# Exploring mutations in a nanobody against POC1 centriolar protein A

The target was POC1 centriolar protein A from Spiralia, possibly a single domain of it.

Target sequence: MSALEDPYLERHFRGHRDVVTSVDFSPNMTQLASGSLDHNLMIWNFKAKMRAYRFVGHKDAVMCVRFSPSGHLVASASRDRTVRLWIPSVKGESTVFRAHTGTVRSVDFSSDGQAMVTASDDKTVKLWTVHRQKFMFSLTQHSNWVRTAKFSPDCRLVVSRQR

Starting nanobody, numbered sequentially along the chain: QVQLQESGGGLVQAGGSLRLSCAASGITISGNILAWYRQTPGKQRERIAIIATAVVAGYVDSVKGRFTISRDDAKNTMYLQMNSLIPEDTAVYYCNLIMYRGLDPTDFWGRGTQVTVSS

Here is the predicted structure of the unmutated complex.
């Protein structure tokens, strides 16, 4: 979910220095992930005495954040043309891969957690394995930026284009 | 002084509906996480719904499809629309606001409002 799709998305998630572009709840609703134009992710915890964590690594704005279906991973898509995978329960380095030649606007996990889909200003939608982040397949849009790509609950691809 | 005040509870027949409100004073709800909890006697208070933005919300399975959490930041108020109520929904309902200052969370709670669903 981006700020452009959510009219009430607040830049007041304290801990970010710029507009929050995307938020997502963990599957068990104990955590929230947020991404921002300030290049950072935050993981917010809803148990007493648990602090939020800041994850630094992207070199440009974070456009989209998503939890895996198990809650074990968070994926982030960035204007730096990469996707990063984070373990939200531990401080550590992310796994990074160059997904596109332009801004990565969205990332989503398949419901079984085995695949990811990415959409980009480079006019493509790409599929990746979660394990080892191997490229699987690309769909090429011939005329417009691809704004989002998602899996539906039945694991079909849903693609939205910017006109 | 921060205060959260629930209203809208009461007695309702099974299959009926109620709308709970949580009005905040001394703090703005904008930019903060809000949730509804409920508690039955002898059990732990459980979170049943949580909302981060007007469109980003989560629900436990027992209320999904029947309850809708919402917020009106202009009125500084959160709501819970409860439809298709069943006797198992009988509980005290509490509103909760989680505020972060930097990385440190602070919880605020309302006093609770009783919902009783008769068969």
């Amino acid at each position: 979910m981006s700020a452009l799709e959510d009219p009430y998305l607040e830049r007041h998630f304290r801990g970010h220095r710029d507009v929050v572009t995307s938020v997502d709840f963990s599957p068990n609703m104990t955590q929230l992930a947020s991404g921002s134009l300030d290049h950072n992710l935050m993981i917010w915890n809803f148990k007493a005495k648990m602090r939020a964590y800041r994850f630094v690594g992207h070199k440009d704005a974070v456009m989209c954040v998503r939890f895996s279906p198990s809650g074990h991973l968070v994926a982030s898509a960035s204007r730096d043309r990469t996707v990063r995978l984070w373990i939200p329960s531990v401080k550590g380095e992310s796994t990074v891969f160059r997904a596109h030649t332009g801004t990565v606007r969205s990332v989503d996990f398949s419901s079984d957690g085995q695949a990811m889909v990415t959409a980009s200003d480079d006019k493509t939608v790409k599929l990746w394995t979660v394990h080892r982040q191997k490229f699987m397949f690309s769909l090429t849009q011939h005329s417009n930026w691809v704004r989002t790509a998602k899996f539906s609950p039945d694991c079909r691809l849903v693609v939205s284009r910017q006109r | 002084q921060v205060q959260l005040q629930e209203s809208g509870g009461g007695l309702v027949q099974a299959g009926g509906s109620l709308r709970l409100s949580c009005a905040a004073s001394g703090i703005t709800i904008s930019g903060n996480i809000l949730a509804w909890y409920r508690q039955t006697p002898g059990k732990q208070r459980e979170r049943i719904a949580i909302i981060a933005t007007a469109v980003v919300a989560g629900y436990v399975d027992s209320v999904k499809g029947r309850f809708t959490i919402s917020r009106d930041d202009a009125k500084n108020t959160m709501y819970l629309q409860m439809n298709s109520l069943i006797p198992e929904d009988t509980a005290v309902y509490y509103c909760n606001l989680i505020m972060y200052r930097g990385l440190d969370p602070t919880d605020f709670w309302g006093r609770g409002t009783q919902v009783t669903v008769s068969s």

All structures and binding effects here are model predictions, and experiments might show something different.

## Round 1: V56E

Val56, in the nanobody's CDR2, rested against target Val23 and Phe25. Replacing it with glutamate was predicted to diminish binding, so the starting design remained the reference. The variant had no reliable placement on the target, plausibly because a charge is costly to bury against two hydrophobic side chains.

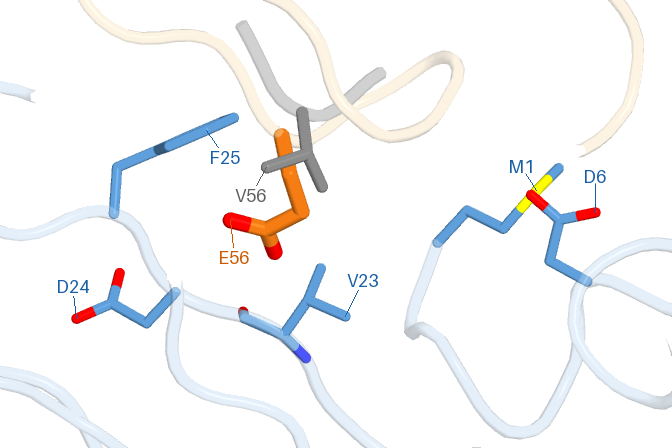
V56E, with the old side chain in gray, the new one in orange, and target residues including Val23, Asp24 and Phe25 in blue. The close-ups each come from a single predicted structure, whose polar contacts are dashed; the discussion ignores those that don't recur across predictions.

## Round 2: S30F and I50L

Ser30 in CDR1 only grazed target His12, while Ile50 in CDR2 lay against target Phe25, Met29 and Phe46. Predicted binding was reduced, and the pair was dropped. No dependable bound structure emerged. Leucine's different branching may have fitted the hydrophobic patch poorly, but the bulky phenylalanine could equally have been responsible.

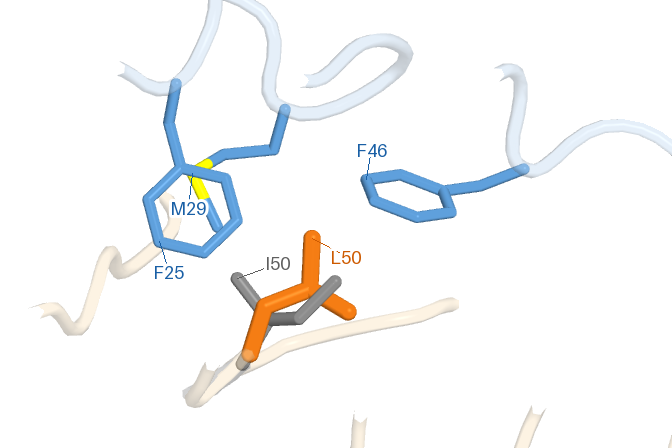
I50L beside target Phe25, Met29 and Phe46.

## Round 3: N32D and G58D

Aspartates replaced Asn32 in CDR1, which brushed target Arg14, and Gly58 in CDR2, which lightly touched target Phe25 and Met29. The pair was predicted to be harmful and was not kept. Its position on the target was uncertain, leaving no contacts to explain the result.

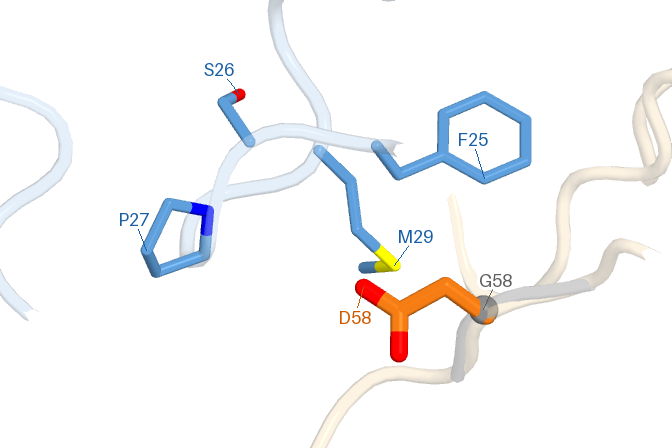
G58D, overlaid on the reference pose, near target Phe25, Ser26, Pro27 and Met29.

## Round 4: G58R

Gly58, with no side chain to extend toward target Phe25 and Met29, became arginine. This was predicted to boost binding, and the variant became the reference.

Arg58 lay against both residues and hydrogen-bonded to the backbone of target Phe25, while nanobody Val55 lost contact with target Asp6. Arginine probably suited the site because its long stem can cover nonpolar surface while its tip donates hydrogen bonds.

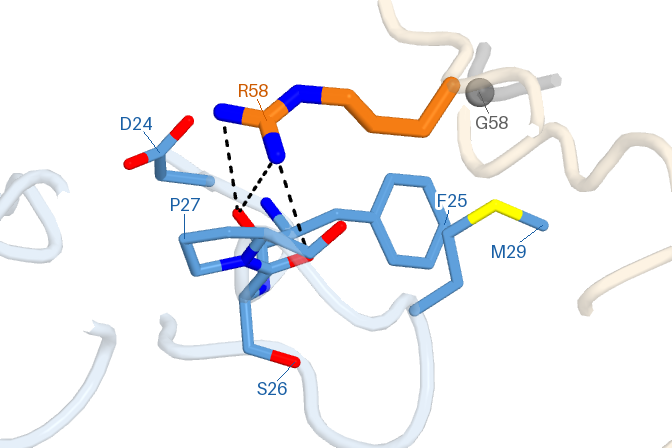
G58R with target Asp24, Phe25, Ser26, Pro27 and Met29.

## Round 5: Y100D and L103G

In CDR3, Tyr100 contacted target Trp44 and Ala52 and hydrogen-bonded to the backbone of Asn45. Nanobody Leu103 leaned on target Arg51 and Ala52, sharing a backbone hydrogen bond with the latter. Mutating both was predicted to destabilize the complex greatly, and the reference stood. No clear binding arrangement was found, likely because two large packing side chains had given way to a short acid and a flexible glycine.

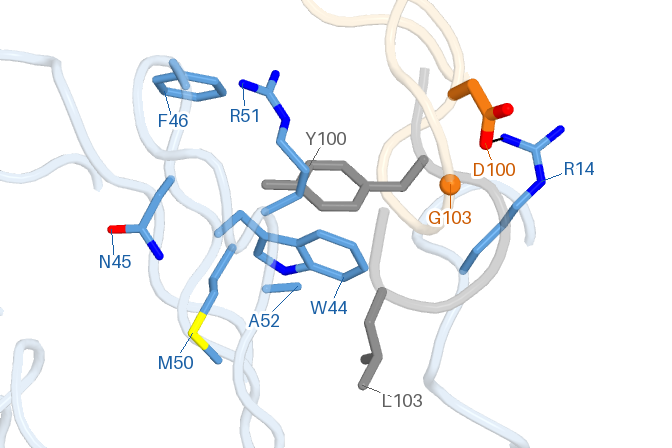
Y100D and L103G near target Trp44, Asn45, Arg51 and Ala52.

## Round 6: Y100L and P105K

Leucine replaced Tyr100, the neighbor of target Trp44, Asn45 and Ala52, and lysine replaced CDR3 Pro105, which touched target Met50. Predicted binding improved, and both mutations joined G58R in the reference.

Leu100 nestled against target Phe13 and Trp44, while Lys105 lay along target Phe46 and hydrogen-bonded to its backbone. Nanobody Arg47 lost its own bond to that backbone, but nanobody Arg58 and Val60 gained contacts with target Ser26 and Met29, respectively. A better fit against the aromatic rings may explain the gain, though neither mutation could be credited alone.

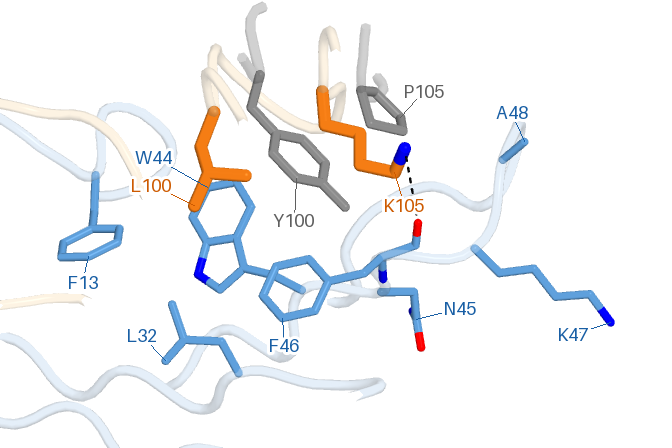
Y100L and P105K with target Phe13, Trp44 and Phe46.

## Round 7: I98L and K105R

Ile98 and Lys105 in CDR3 both touched target Phe46, with the lysine also bonding to its backbone. These conservative swaps were predicted to diminish binding and were discarded.

Both new residues still touched Phe46, and Arg105 bonded to the backbones of target Phe46 and Lys47. However, nanobody Leu103 lost its contact with target Arg51 and its backbone bond to Ala52, and nanobody Asp104 lost its salt bridge to target Arg51. Those losses probably outweighed the added bond.

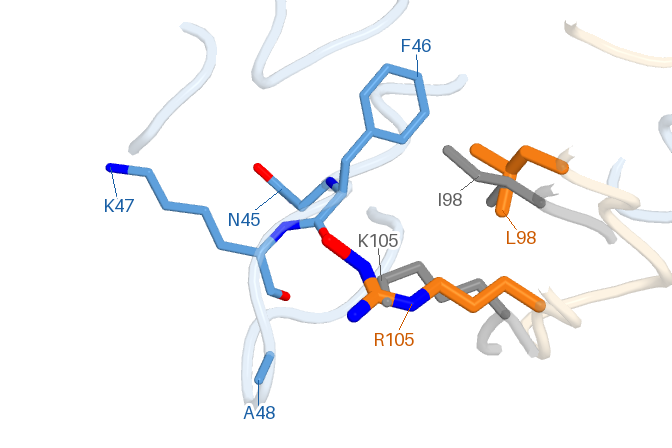
K105R and I98L near target Asn45, Phe46 and Lys47.

## Round 8: A52G and I98F

Nanobody Ala52, in CDR2, sat against target Phe25, and nanobody Ile98 against target Phe46. Shrinking the first and enlarging the second sharply reduced predicted binding, so neither change was retained. The variant could not be placed reliably. A gap at position 52, crowding at 98, or both could have been the cause.

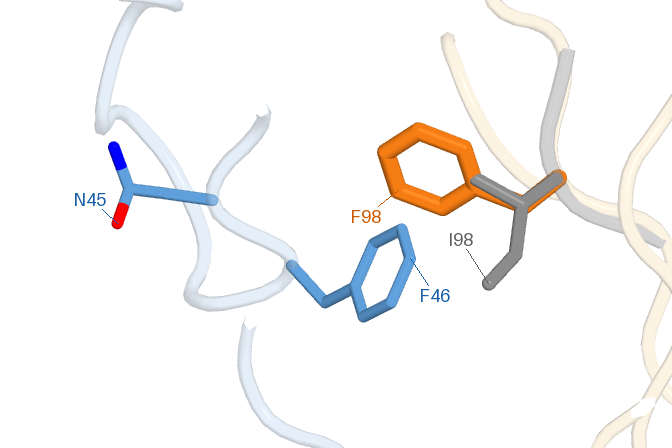
I98F, overlaid on the reference pose, beside target Asn45 and Phe46.

## Round 9: R58N and L100F

In the reference, Arg58 now formed a salt bridge with target Asp24, bonded to the backbones of Phe25 and Ser26, and also contacted Pro27 and Met29. Nanobody Leu100 touched target Phe13 and Trp44. The mutations were predicted to be very harmful and were rejected.

Asn58 kept only the packing against target Phe25 and Met29, while Phe100 touched target Trp44, Phe46 and Ala52 but not Phe13. Nanobody Ala52 and Ala54 gained contacts with target Leu32 and Tyr8, and nanobody Val60 left target Met29. Asparagine was probably too short to reproduce arginine's polar network, though the phenylalanine may have contributed.

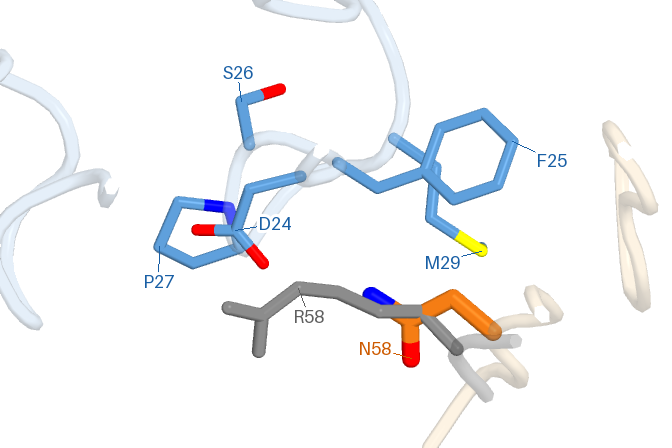
R58N with target Asp24, Phe25, Ser26, Pro27 and Met29.

## Round 10: S30I and R58N

Ser30, which skimmed target Tyr8 and His12, became isoleucine, and asparagine again replaced Arg58 beside target Asp24 and Phe25. Predicted binding fell steeply, and the reference was kept. There was no trustworthy pose to inspect, but a second large loss involving R58N suggested that the arginine mattered.

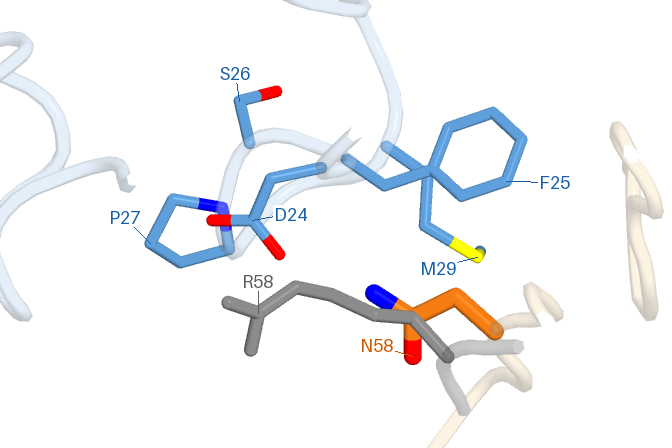
R58N beside target Asp24 through Pro27, and Met29.

## Round 11: T53R and L100Y

Thr53 in CDR2, which touched target Leu9, became arginine, and Leu100, against target Phe13 and Trp44, reverted to tyrosine. The pair was predicted to destabilize the complex severely and was set aside. Its binding geometry was unresolved. Since earlier designs had accommodated Tyr100, Arg53 may have caused part of the loss.

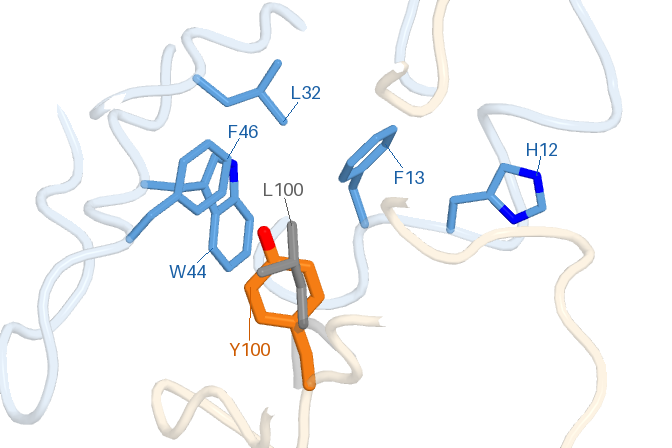
L100Y, overlaid on the reference pose, near target Phe13, Leu32 and Trp44.

## Round 12: T53R and L100I

Arginine again replaced Thr53 beside target Leu9, this time with isoleucine replacing Leu100 beside target Phe13 and Trp44. Predicted binding was greatly reduced, and both were dropped.

Arg53 formed a salt bridge with target Asp6, and Ile100 contacted target Trp44, Phe46 and Met50. Meanwhile, nanobody Arg58 lost its bond to target Ser26, and nanobody Ile98 and Leu103 parted from target Phe46 and Arg51, respectively. The new salt bridge apparently could not offset such widespread loosening.

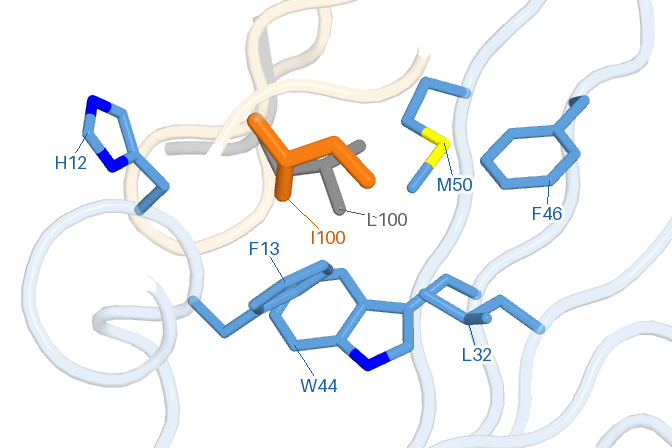
L100I with target Phe13, Trp44, Phe46 and Met50.

## Round 13: V56Y and L103I

Val56 covered target Val23 and Phe25, while Leu103 contacted target Arg51 and paired with the backbone of target Ala52. The mutations were predicted to diminish binding strongly and were not adopted.

Tyr56 added contacts with target Ser2 and Asp24, hydrogen-bonding to Asp24 and the Phe25 backbone. But nanobody Arg58 lost its hold on target Ser26 and Pro27, and Ile103 kept only its contact with target Arg51. The tyrosine may have competed with Arg58, while isoleucine may have disturbed the backbone pairing.

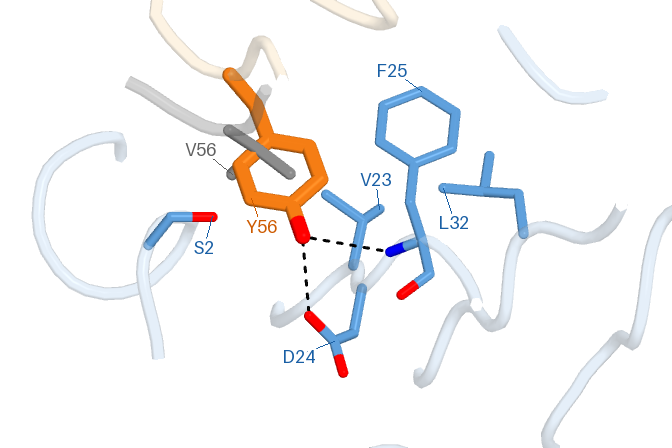
V56Y near target Ser2, Val23, Asp24 and Phe25.

## Round 14: L103P

Leu103, the partner of target Arg51 and Ala52, was changed alone to proline. This was predicted to be harmful, so leucine stayed. Pro103 scarcely reached target Ala52, the backbone bond vanished, and nanobody Val60 lost contact with target Met29. Proline has no amide hydrogen and restricts the chain's shape, either of which could have prevented the pairing.

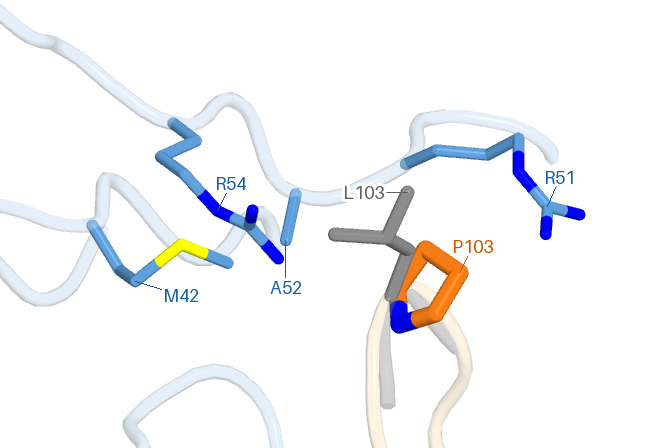
L103P with target Met42, Arg51, Ala52 and Arg54.

## Round 15: L100I

Leu100, seated against target Phe13 and Trp44, became isoleucine with no accompanying mutation. Predicted binding was reduced, and the reference held. Ile100 touched the same residues, so the contacts did not explain the loss. Branching closer to the backbone may have been less favorable here.

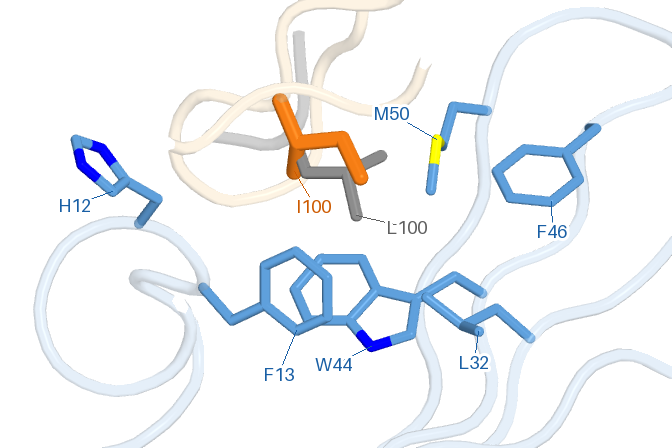
L100I beside target Phe13, Leu32 and Trp44.

## Round 16: G31N and V55D

Gly31 in CDR1 made only glancing contact with target His12, and Val55 in CDR2 had no consistent partner. The pair was predicted to stabilize the complex and entered the reference.

Asn31 pressed against target His12 and hydrogen-bonded to it, while Asp55 made no lasting contact. Nanobody Ile33 gained contact with target Leu32, and nanobody Thr53 left target Leu9. The new hydrogen bond was the likeliest explanation, although an indirect effect of Asp55 could not be excluded.

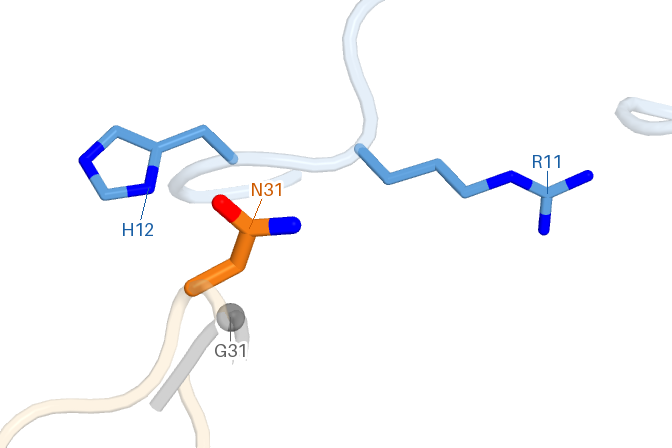
G31N with target Arg11 and His12.

## Round 17: T53G and L103Y

Thr53 now just brushed target Val23, and Leu103 still contacted target Arg51 and Ala52. The mutations were predicted to diminish binding and were left out. Gly53 had no stable contact, and Tyr103 touched both of leucine's partners but lacked the backbone bond. Nanobody Val60 also lost target Met29. The missing bond may again have mattered, though glycine could have loosened CDR2.

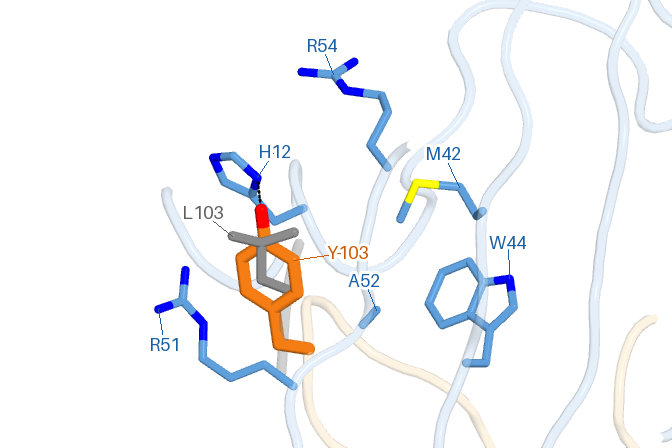
L103Y near target Trp44, Arg51 and Ala52.

## The final design and what the predictions favor

The best design came from round 16 and carried G31N, V55D, G58R, Y100L and P105K. Its predicted binding was greatly improved over the start, and its interface was modelled with moderate confidence.

Final sequence: QVQLQESGGGLVQAGGSLRLSCAASGITISNNILAWYRQTPGKQRERIAIIATADVARYVDSVKGRFTISRDDAKNTMYLQMNSLIPEDTAVYYCNLIMLRGLDKTDFWGRGTQVTVSS

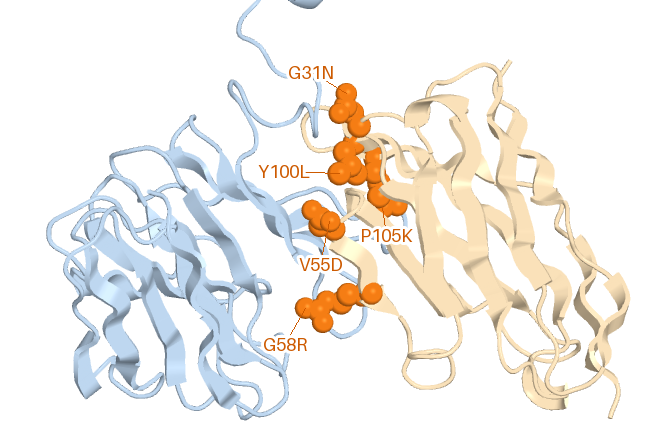
The final complex, with the target in pale blue, the nanobody in pale orange, and side chains that differ from the start as orange spheres.

The predictions favor compact hydrophobic side chains against this target's nonpolar surface. Nanobody Ile33, Ile50, Ala52, Val56, Val60 and Ile98 together covered target Phe13, Val23, Phe25, Met29, Leu32 and Phe46. At nanobody position 100, leucine was the favored partner for target Phe13 and Trp44.

Around this core, the predictions favor polar side chains with enough reach. The clearest case was Arg58, which engaged target Asp24 and the adjacent backbone. Nanobody Asn31 bonded to target His12, nanobody Arg47 to the backbone of target Met29, and nanobody Asp104 to target Arg51, while the stem of nanobody Lys105 lay on target Phe46. Leucine is favored at position 103, where no replacement was seen to preserve the backbone bond with target Ala52.

The predictions argue against glutamate at nanobody position 56, isoleucine at 100 and proline at 103. Less directly, paired mutations argue against short polar residues at 58, arginine at 53, and aromatic rings at 56, 98 or 100. They also disfavor adding a hydrogen bond or salt bridge at the expense of the contacts made by nanobody Arg58 and Leu103.